Biochemist: What are we starting from, and how does it sit?

The target is a DUF433 domain-containing protein from Bryobacterales: MASEHVEQREGVYYLPGTRVSLDSIVYAFREGCSPESIREDFEGLTLARVYGAIAFYLDHQADIDAYLAQRKERWAELERQGTSASPDLQARLERARGSVPFPR

The starting binder is a nanobody, numbered sequentially along its chain: QVQLQESGGGLVQPGSSLRLSCAASGFPIFIFPTHWVRQAPGKGPEWVSIIHPLSGGKNYATSVKGRFSISRDNPSKTLYLQMNSLRPEDSAVYYCARDDSDPFLDPGPSPKFYRGQGTQVTVSS

Predicted starting complex, target first:
Amino acid sequence: MASEHVEQREGVYYLPGTRVSLDSIVYAFREGCSPESIREDFEGLTLARVYGAIAFYLDHQADIDAYLAQRKERWAELERQGTSASPDLQARLERARGSVPFPR
Amino acid sequence: QVQLQESGGGLVQPGSSLRLSCAASGFPIFIFPTHWVRQAPGKGPEWVSIIHPLSGGKNYATSVKGRFSISRDNPSKTLYLQMNSLRPEDSAVYYCARDDSDPFLDPGPSPKFYRGQGTQVTVSS
Repeated sequence: MASEHVEQREGVYYLPGTRVSLDSIVYAFREGCSPESIREDFEGLTLARVYGAIAFYLDHQADIDAYLAQRKERWAELERQGTSASPDLQARLERARGSVPFPR
Repeated sequence: QVQLQESGGGLVQPGSSLRLSCAASGFPIFIFPTHWVRQAPGKGPEWVSIIHPLSGGKNYATSVKGRFSISRDNPSKTLYLQMNSLRPEDSAVYYCARDDSDPFLDPGPSPKFYRGQGTQVTVSS
């Protein structure tokens, strides 16, 4: 399903030209967040982009709900792998970059 | 802008409880994996706990399992760490962190952690 409001990369829907998934917008919308609040929570989004994503969702609701359910199940599998003792997570923390790096 | 601010640390005796808070802004806290991480003087960062997006599934480092509890309040964009039965080895600066490696962002080649300034927890007699 093609639209100016979404782009698909490797089977995942994103807001065009952004790192923000359609999932993020839809889940925030389902929680009752206003489009204005959603825009504030994601840098680089315009209000028009947010409303466009919501409109796309509402126009394709059955298909997108099925898509989200499938992705949620895949994520639940990854959560069951655990992260507490994972060498990968600890190594990522020691290399971490962000707004403020962890002290050495 | 993504910002995180930790609070609630202090000086307490062994066996005490303490509740840390993390105020988040610039992102919806329930959509990203969020963590508590601690760092004692002269040591590298040590992962403490995670709360997963949406489901709220939780996990803990072996050293704190059964004593610490992570939670979040989505309306207030606040992450919590309840620390019970505190020990001297729990003394550290505690940071909350947002993890960009979740499926709700395109993470790119080098996913990031964002953290605040930290809050000091000191457990001594």

Structural biologist: Its CDR1 lies against target Y27, D41 and F42, CDR2 reaches target E79, and CDR3 spans from target R19 to R92. The framework cradles the target's C-terminal stretch. Every structure and outcome here comes from computation, and none from experiment.

Biochemist: What happens when the binder takes G to V at position 57 and S to E at position 101?

Structural biologist: That mutant ranks lower, so the start remains the working design. V57 gains contact with target E79, and E101 forms a salt bridge with target R92 but sits near the like-charged D88. The pose also shifts, and neither mutation can be blamed alone.

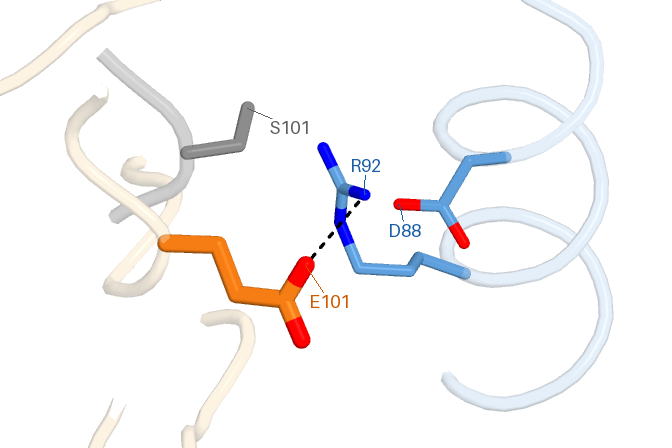
S to E at position 101, with the old side chain gray, the new one orange, and target D88 and R92 blue. Here and below, any dashes link polar atoms that lie close in one sampled model; the text follows the consensus of the predictions, so the two can differ.

Biochemist: And D to S at position 102 with G to A at position 108?

Structural biologist: Predicted affinity is higher, and both enter the working design. S102 gives up the aspartate's contact with target W75, while A108 only grazes target R19. These contacts don't explain the gain.

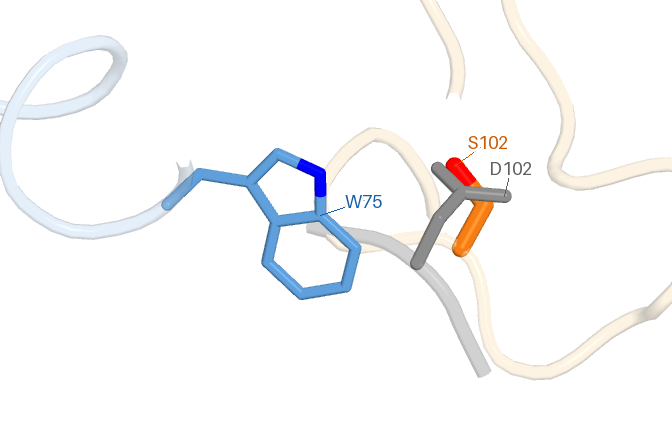
D to S at position 102, with target W75.

Biochemist: What about F to P at position 104?

Structural biologist: It is predicted to be severely damaging. The phenylalanine lies against target D23 and Y27, and its backbone hydrogen-bonds to target S21 and S24. Proline trades all that for a backbone bond to target R71. Its rigid ring and missing amide hydrogen probably disrupt the backbone pairing.

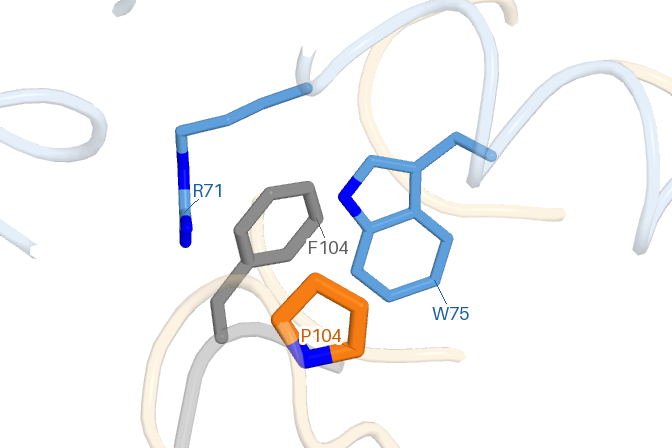
F to P at position 104, the old binder laid onto the new pose, with target R71 and W75.

Biochemist: Suppose F to P at position 104 comes with P to G at position 111?

Structural biologist: This also ranks far lower. P104 rests on target W75 without the bonds to target S21 and S24, and G111 loses a faint touch on target R92. Any added flexibility apparently fails to compensate.

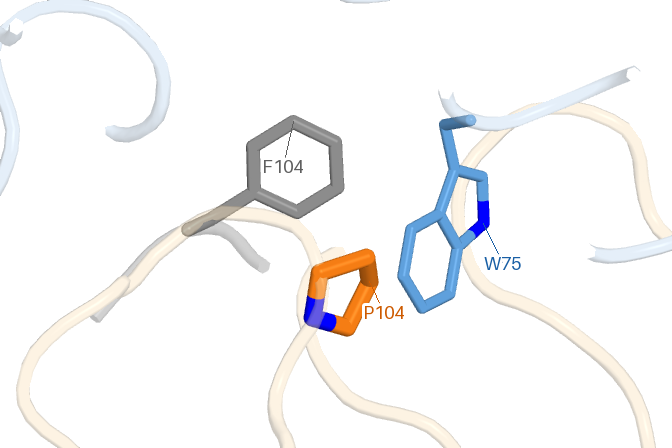
F to P at position 104, the old binder overlaid on the new pose, with target W75.

Biochemist: How about N to T at position 59 and D to E at position 106?

Structural biologist: The pair is predicted to be tolerated, with no gain, and isn't kept. T59 only skims the target. E106 preserves the aspartate's salt bridge to target R9, packing against Y14 and backbone bonds to R19, so either acid seems to fit.

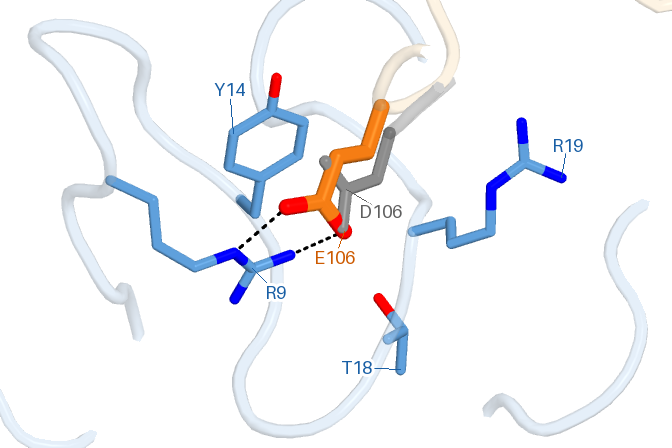
D to E at position 106, with target R9, Y14 and R19.

Biochemist: What do P to H at position 28 and L to F at position 54 do?

Structural biologist: The modelled interaction gets stronger, and both are carried forward. The proline touches target D41 and F42, whereas H28 lies against C33, S37 and D41 and hydrogen-bonds to D41 through backbone and side chain. The larger F54 keeps target Y27 and adds S24. Either the new bonds or the broader packing could be responsible.

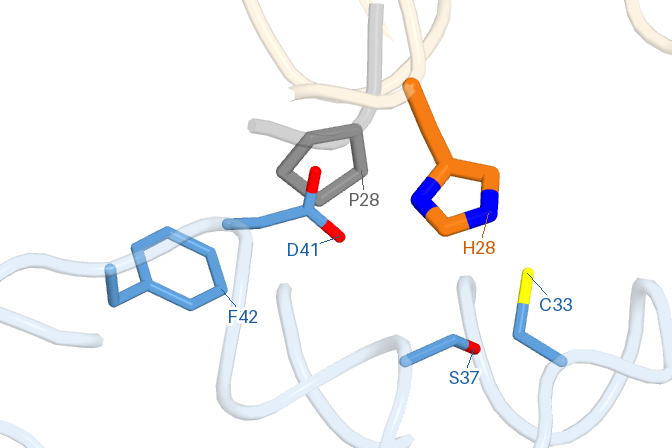
P to H at position 28, with target C33, S37, D41 and F42.

Biochemist: And P to V at position 103 with L to Y at position 105?

Structural biologist: That is computed to be unfavorable. V103 loses the proline's contact with target W75. The leucine nestles against target R19, V20 and F42, but tyrosine merely brushes Y14, perhaps because it is too bulky for that spot.

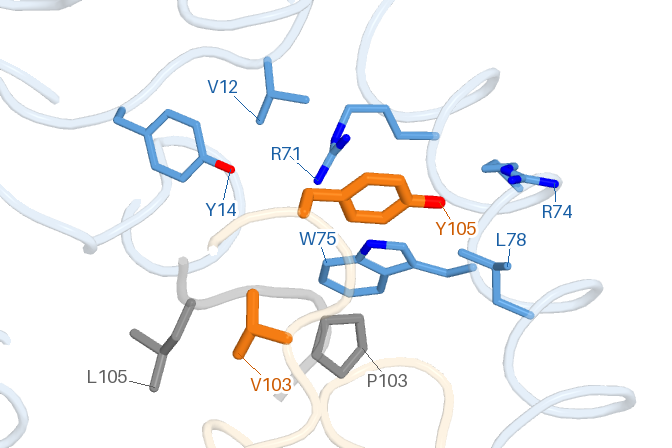
L to Y at position 105 and P to V at position 103, the old binder laid onto the new pose, with target Y14 and W75.

Biochemist: What about L to G at position 105 alone?

Structural biologist: Predicted affinity is lower. Glycine has no side chain to set against target R19, V20 and F42, and neighboring binder D106 loses a backbone bond to target R19. The leucine probably helps seat this loop.

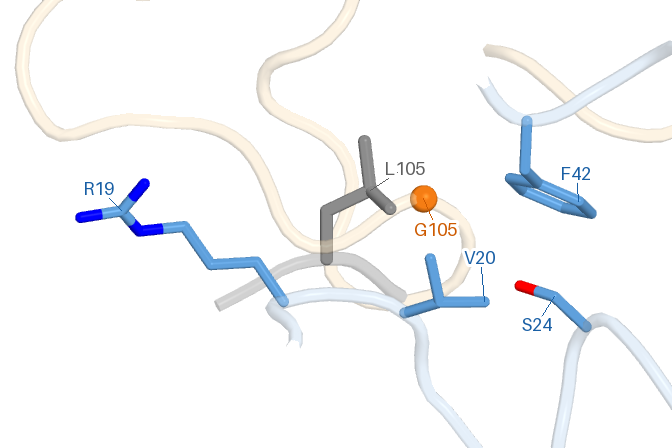
L to G at position 105, with target R19, V20 and F42.

Biochemist: How does F to I at position 32 fare?

Structural biologist: The modelled interaction gets much weaker. The ring lies against target D41 and F42, while isoleucine finds no lasting contact and nearby CDR1 contacts rearrange. A shorter, branched side chain may be unable to reach.

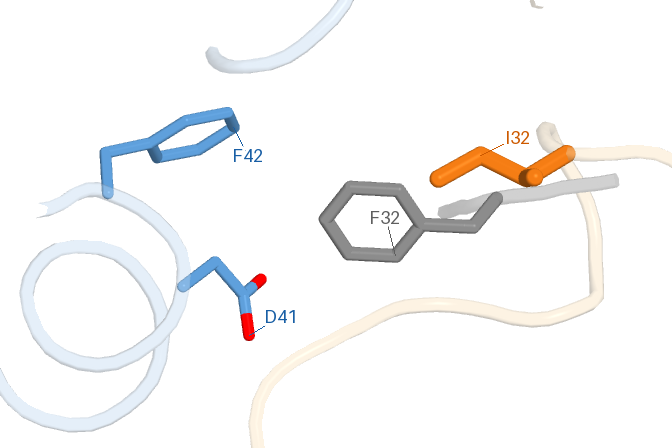
F to I at position 32, with target D41 and F42.

Biochemist: And N to D at position 59?

Structural biologist: It ranks about level, so asparagine stays. A hydrogen bond to the backbone of target E79 gives way to contact with target S84, apparently an even trade.

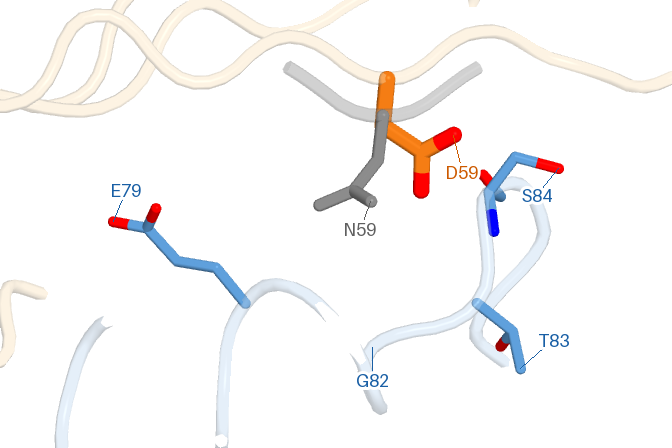
N to D at position 59, with target E79 and S84.

Biochemist: What happens with F to G at position 104?

Structural biologist: This mutant ranks lower. Glycine keeps the backbone bonds to target S21 and S24 but loses the ring's packing, by now against target D23 and W75. Proline's larger penalty, on an earlier working design, suggests that backbone and ring both contribute.

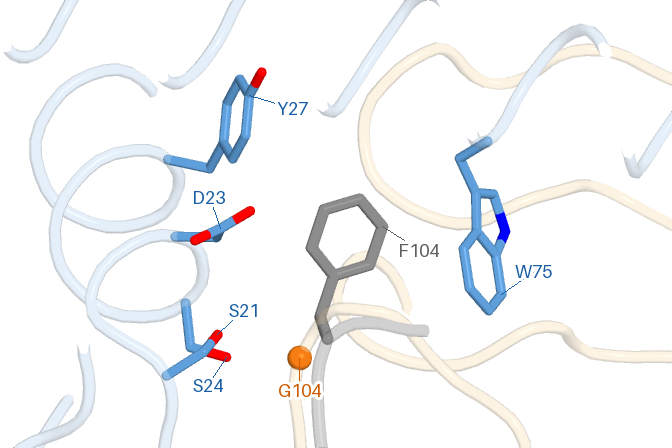
F to G at position 104, with target S21, D23, S24 and W75.

Biochemist: Suppose we take A to G at position 108 and F to A at position 113?

Structural biologist: Together they are predicted to be damaging. G108 loosens its contact with target R19, and A113 gives up the ring's packing against target L89, R92, L93 and F102. Either loss could matter.

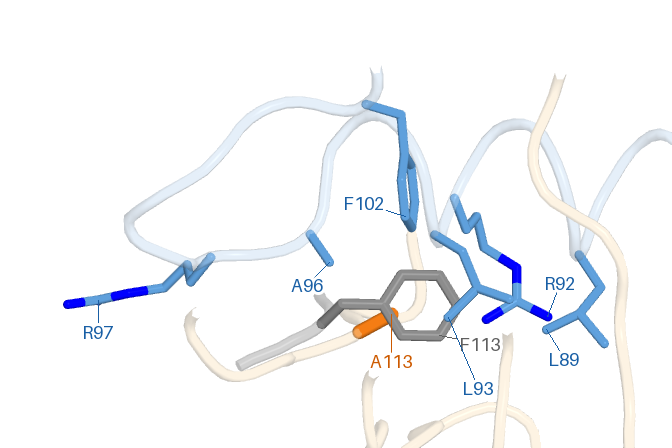
F to A at position 113, with target L89, R92, L93 and F102.

Biochemist: And F to Y at position 113 with Y to M at position 114?

Structural biologist: Predicted affinity is far lower. Y113 keeps most of the ring's partners but loses target L93, M114 loses target S99, and the pose shifts. A hydroxyl may suit that largely nonpolar patch poorly, though the methionine could equally be responsible.

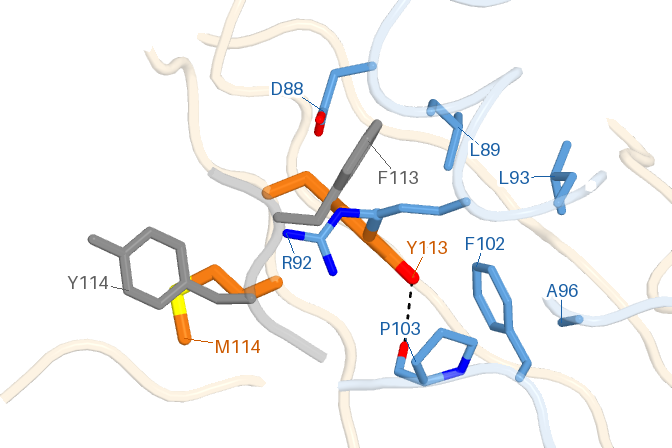
F to Y at position 113 and Y to M at position 114, with target L89, R92, L93 and F102.

Biochemist: What about F to V at position 113 by itself?

Structural biologist: It is computed to be neutral, and phenylalanine stays. Valine retains only the packing against target R92, while binder K112 gains a salt bridge to target E43, which may compensate. The ring seems dispensable here.

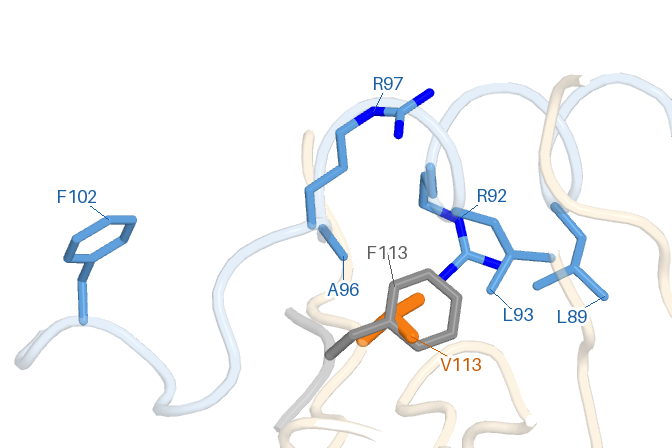
F to V at position 113, with target R92, L93 and F102.

Biochemist: And S to E at position 101 by itself?

Structural biologist: It is predicted to be advantageous and joins the working design. Serine hardly reaches target R92, whereas the longer, oppositely charged glutamate lies against it, although no salt bridge appears. Its earlier poor showing may reflect the accompanying valine at position 57 or the different working design.

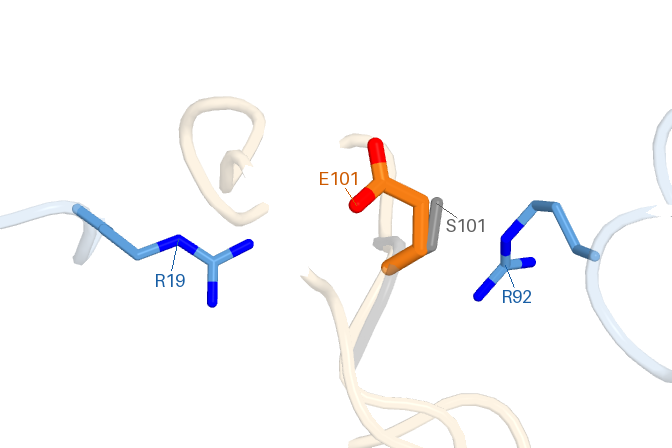
S to E at position 101, with target R19 and R92.

Biochemist: What do H to R at position 28 and H to R at position 52 do?

Structural biologist: That mutant ranks far lower. R28 makes a salt bridge to target D41 and a hydrogen bond to S37, and R52 touches target E79 as histidine does. However, binder F30 and I31 lose contacts, suggesting that CDR1 sits less well.

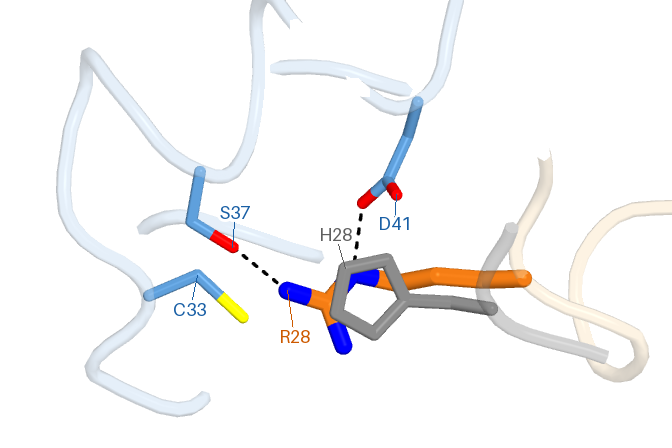
H to R at position 28, with target C33, S37 and D41.

Biochemist: And H to R at position 28 alone?

Structural biologist: It is computed to be strongly unfavorable even alone. Histidine's side-chain hydrogen bond to target D41 becomes a salt bridge, and binder F32 loses contact with that aspartate. Arginine may crowd the site, but the contacts don't account for so large a drop.

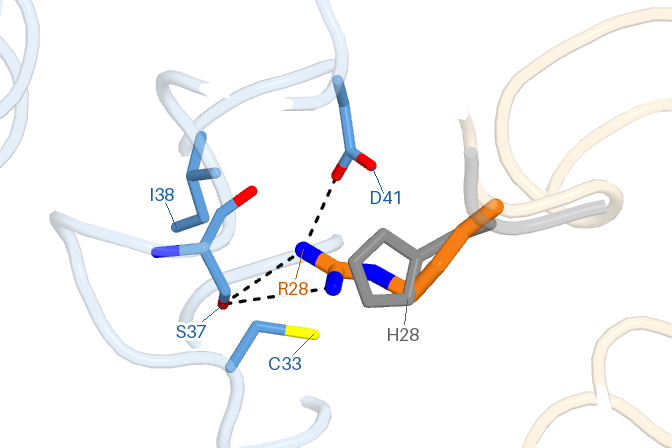
H to R at position 28, with target C33, S37, I38 and D41.

Biochemist: How about N to V at position 59 with F to I at position 113?

Structural biologist: The modelled interaction gets much weaker. V59 cannot make asparagine's hydrogen bond to target E79, and I113 loses target F102 while keeping R92, L93 and A96. Similar losses are tolerated separately in earlier mutants, so the cause is unclear.

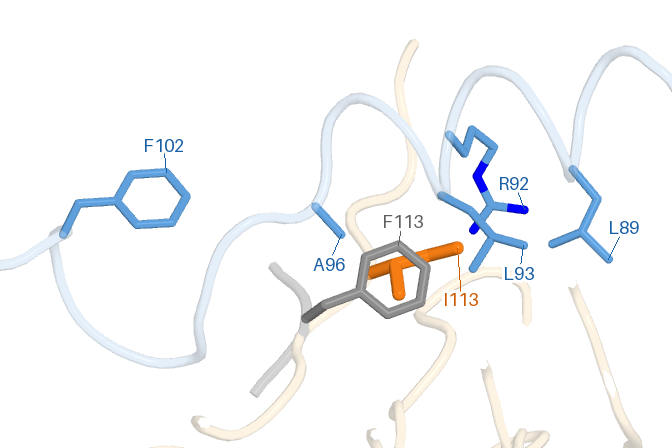
F to I at position 113, with target R92, L93, A96 and F102.

Biochemist: What about F to H at position 32?

Structural biologist: It is predicted to be highly damaging. Like isoleucine, histidine loses the packing against target D41 and F42. A smaller, more polar ring seems no substitute for phenylalanine.

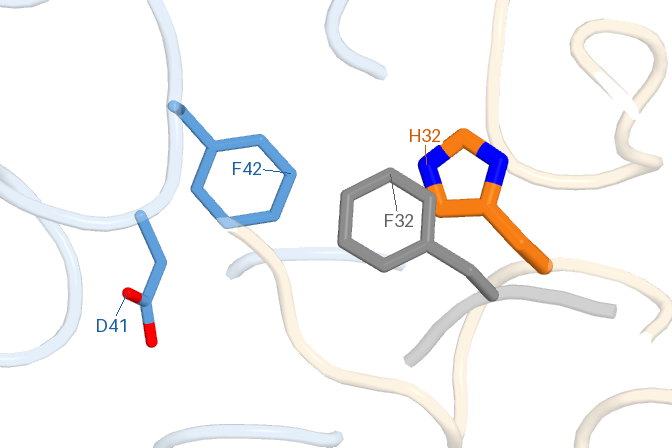
F to H at position 32, with target D41 and F42.

Biochemist: Which design comes out best overall?

Structural biologist: The working design carrying H28, F54, E101, S102 and A108. It ranks far higher than the start, and its interface is predicted with confidence.

Its sequence is: QVQLQESGGGLVQPGSSLRLSCAASGFHIFIFPTHWVRQAPGKGPEWVSIIHPFSGGKNYATSVKGRFSISRDNPSKTLYLQMNSLRPEDSAVYYCARDDESPFLDPAPSPKFYRGQGTQVTVSS

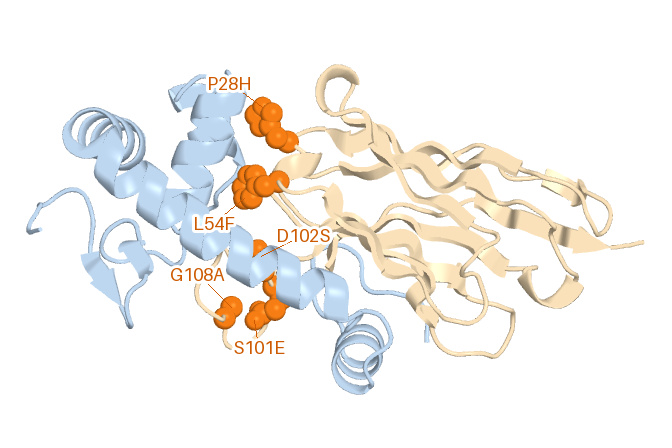
The whole final complex, with the target pale blue, the binder pale orange, and side chains that differ from the start as orange spheres.

Biochemist: So what does this target want from a binder?

Structural biologist: In CDR1, the predictions favor phenylalanine at position 32 against target D41 and F42, and histidine at 28 hydrogen-bonding to target D41. Phenylalanine at 54 in CDR2 is favored alongside that histidine, though its own share is unknown.

In CDR3, they favor phenylalanine at 104 with its backbone paired to target S21, leucine at 105 against target V20 and F42, and glutamate at 101 beside target R92. Either acid at 106 can meet target R9, and phenylalanine or valine serves at 113. Binder V37, P45 and W47 cover the nonpolar patch around target L93, but no mutant tests them.

They argue against proline or glycine at 104, glycine at 105, isoleucine or histidine at 32, and arginine at 28, where predicted affinity falls sharply despite a new salt bridge.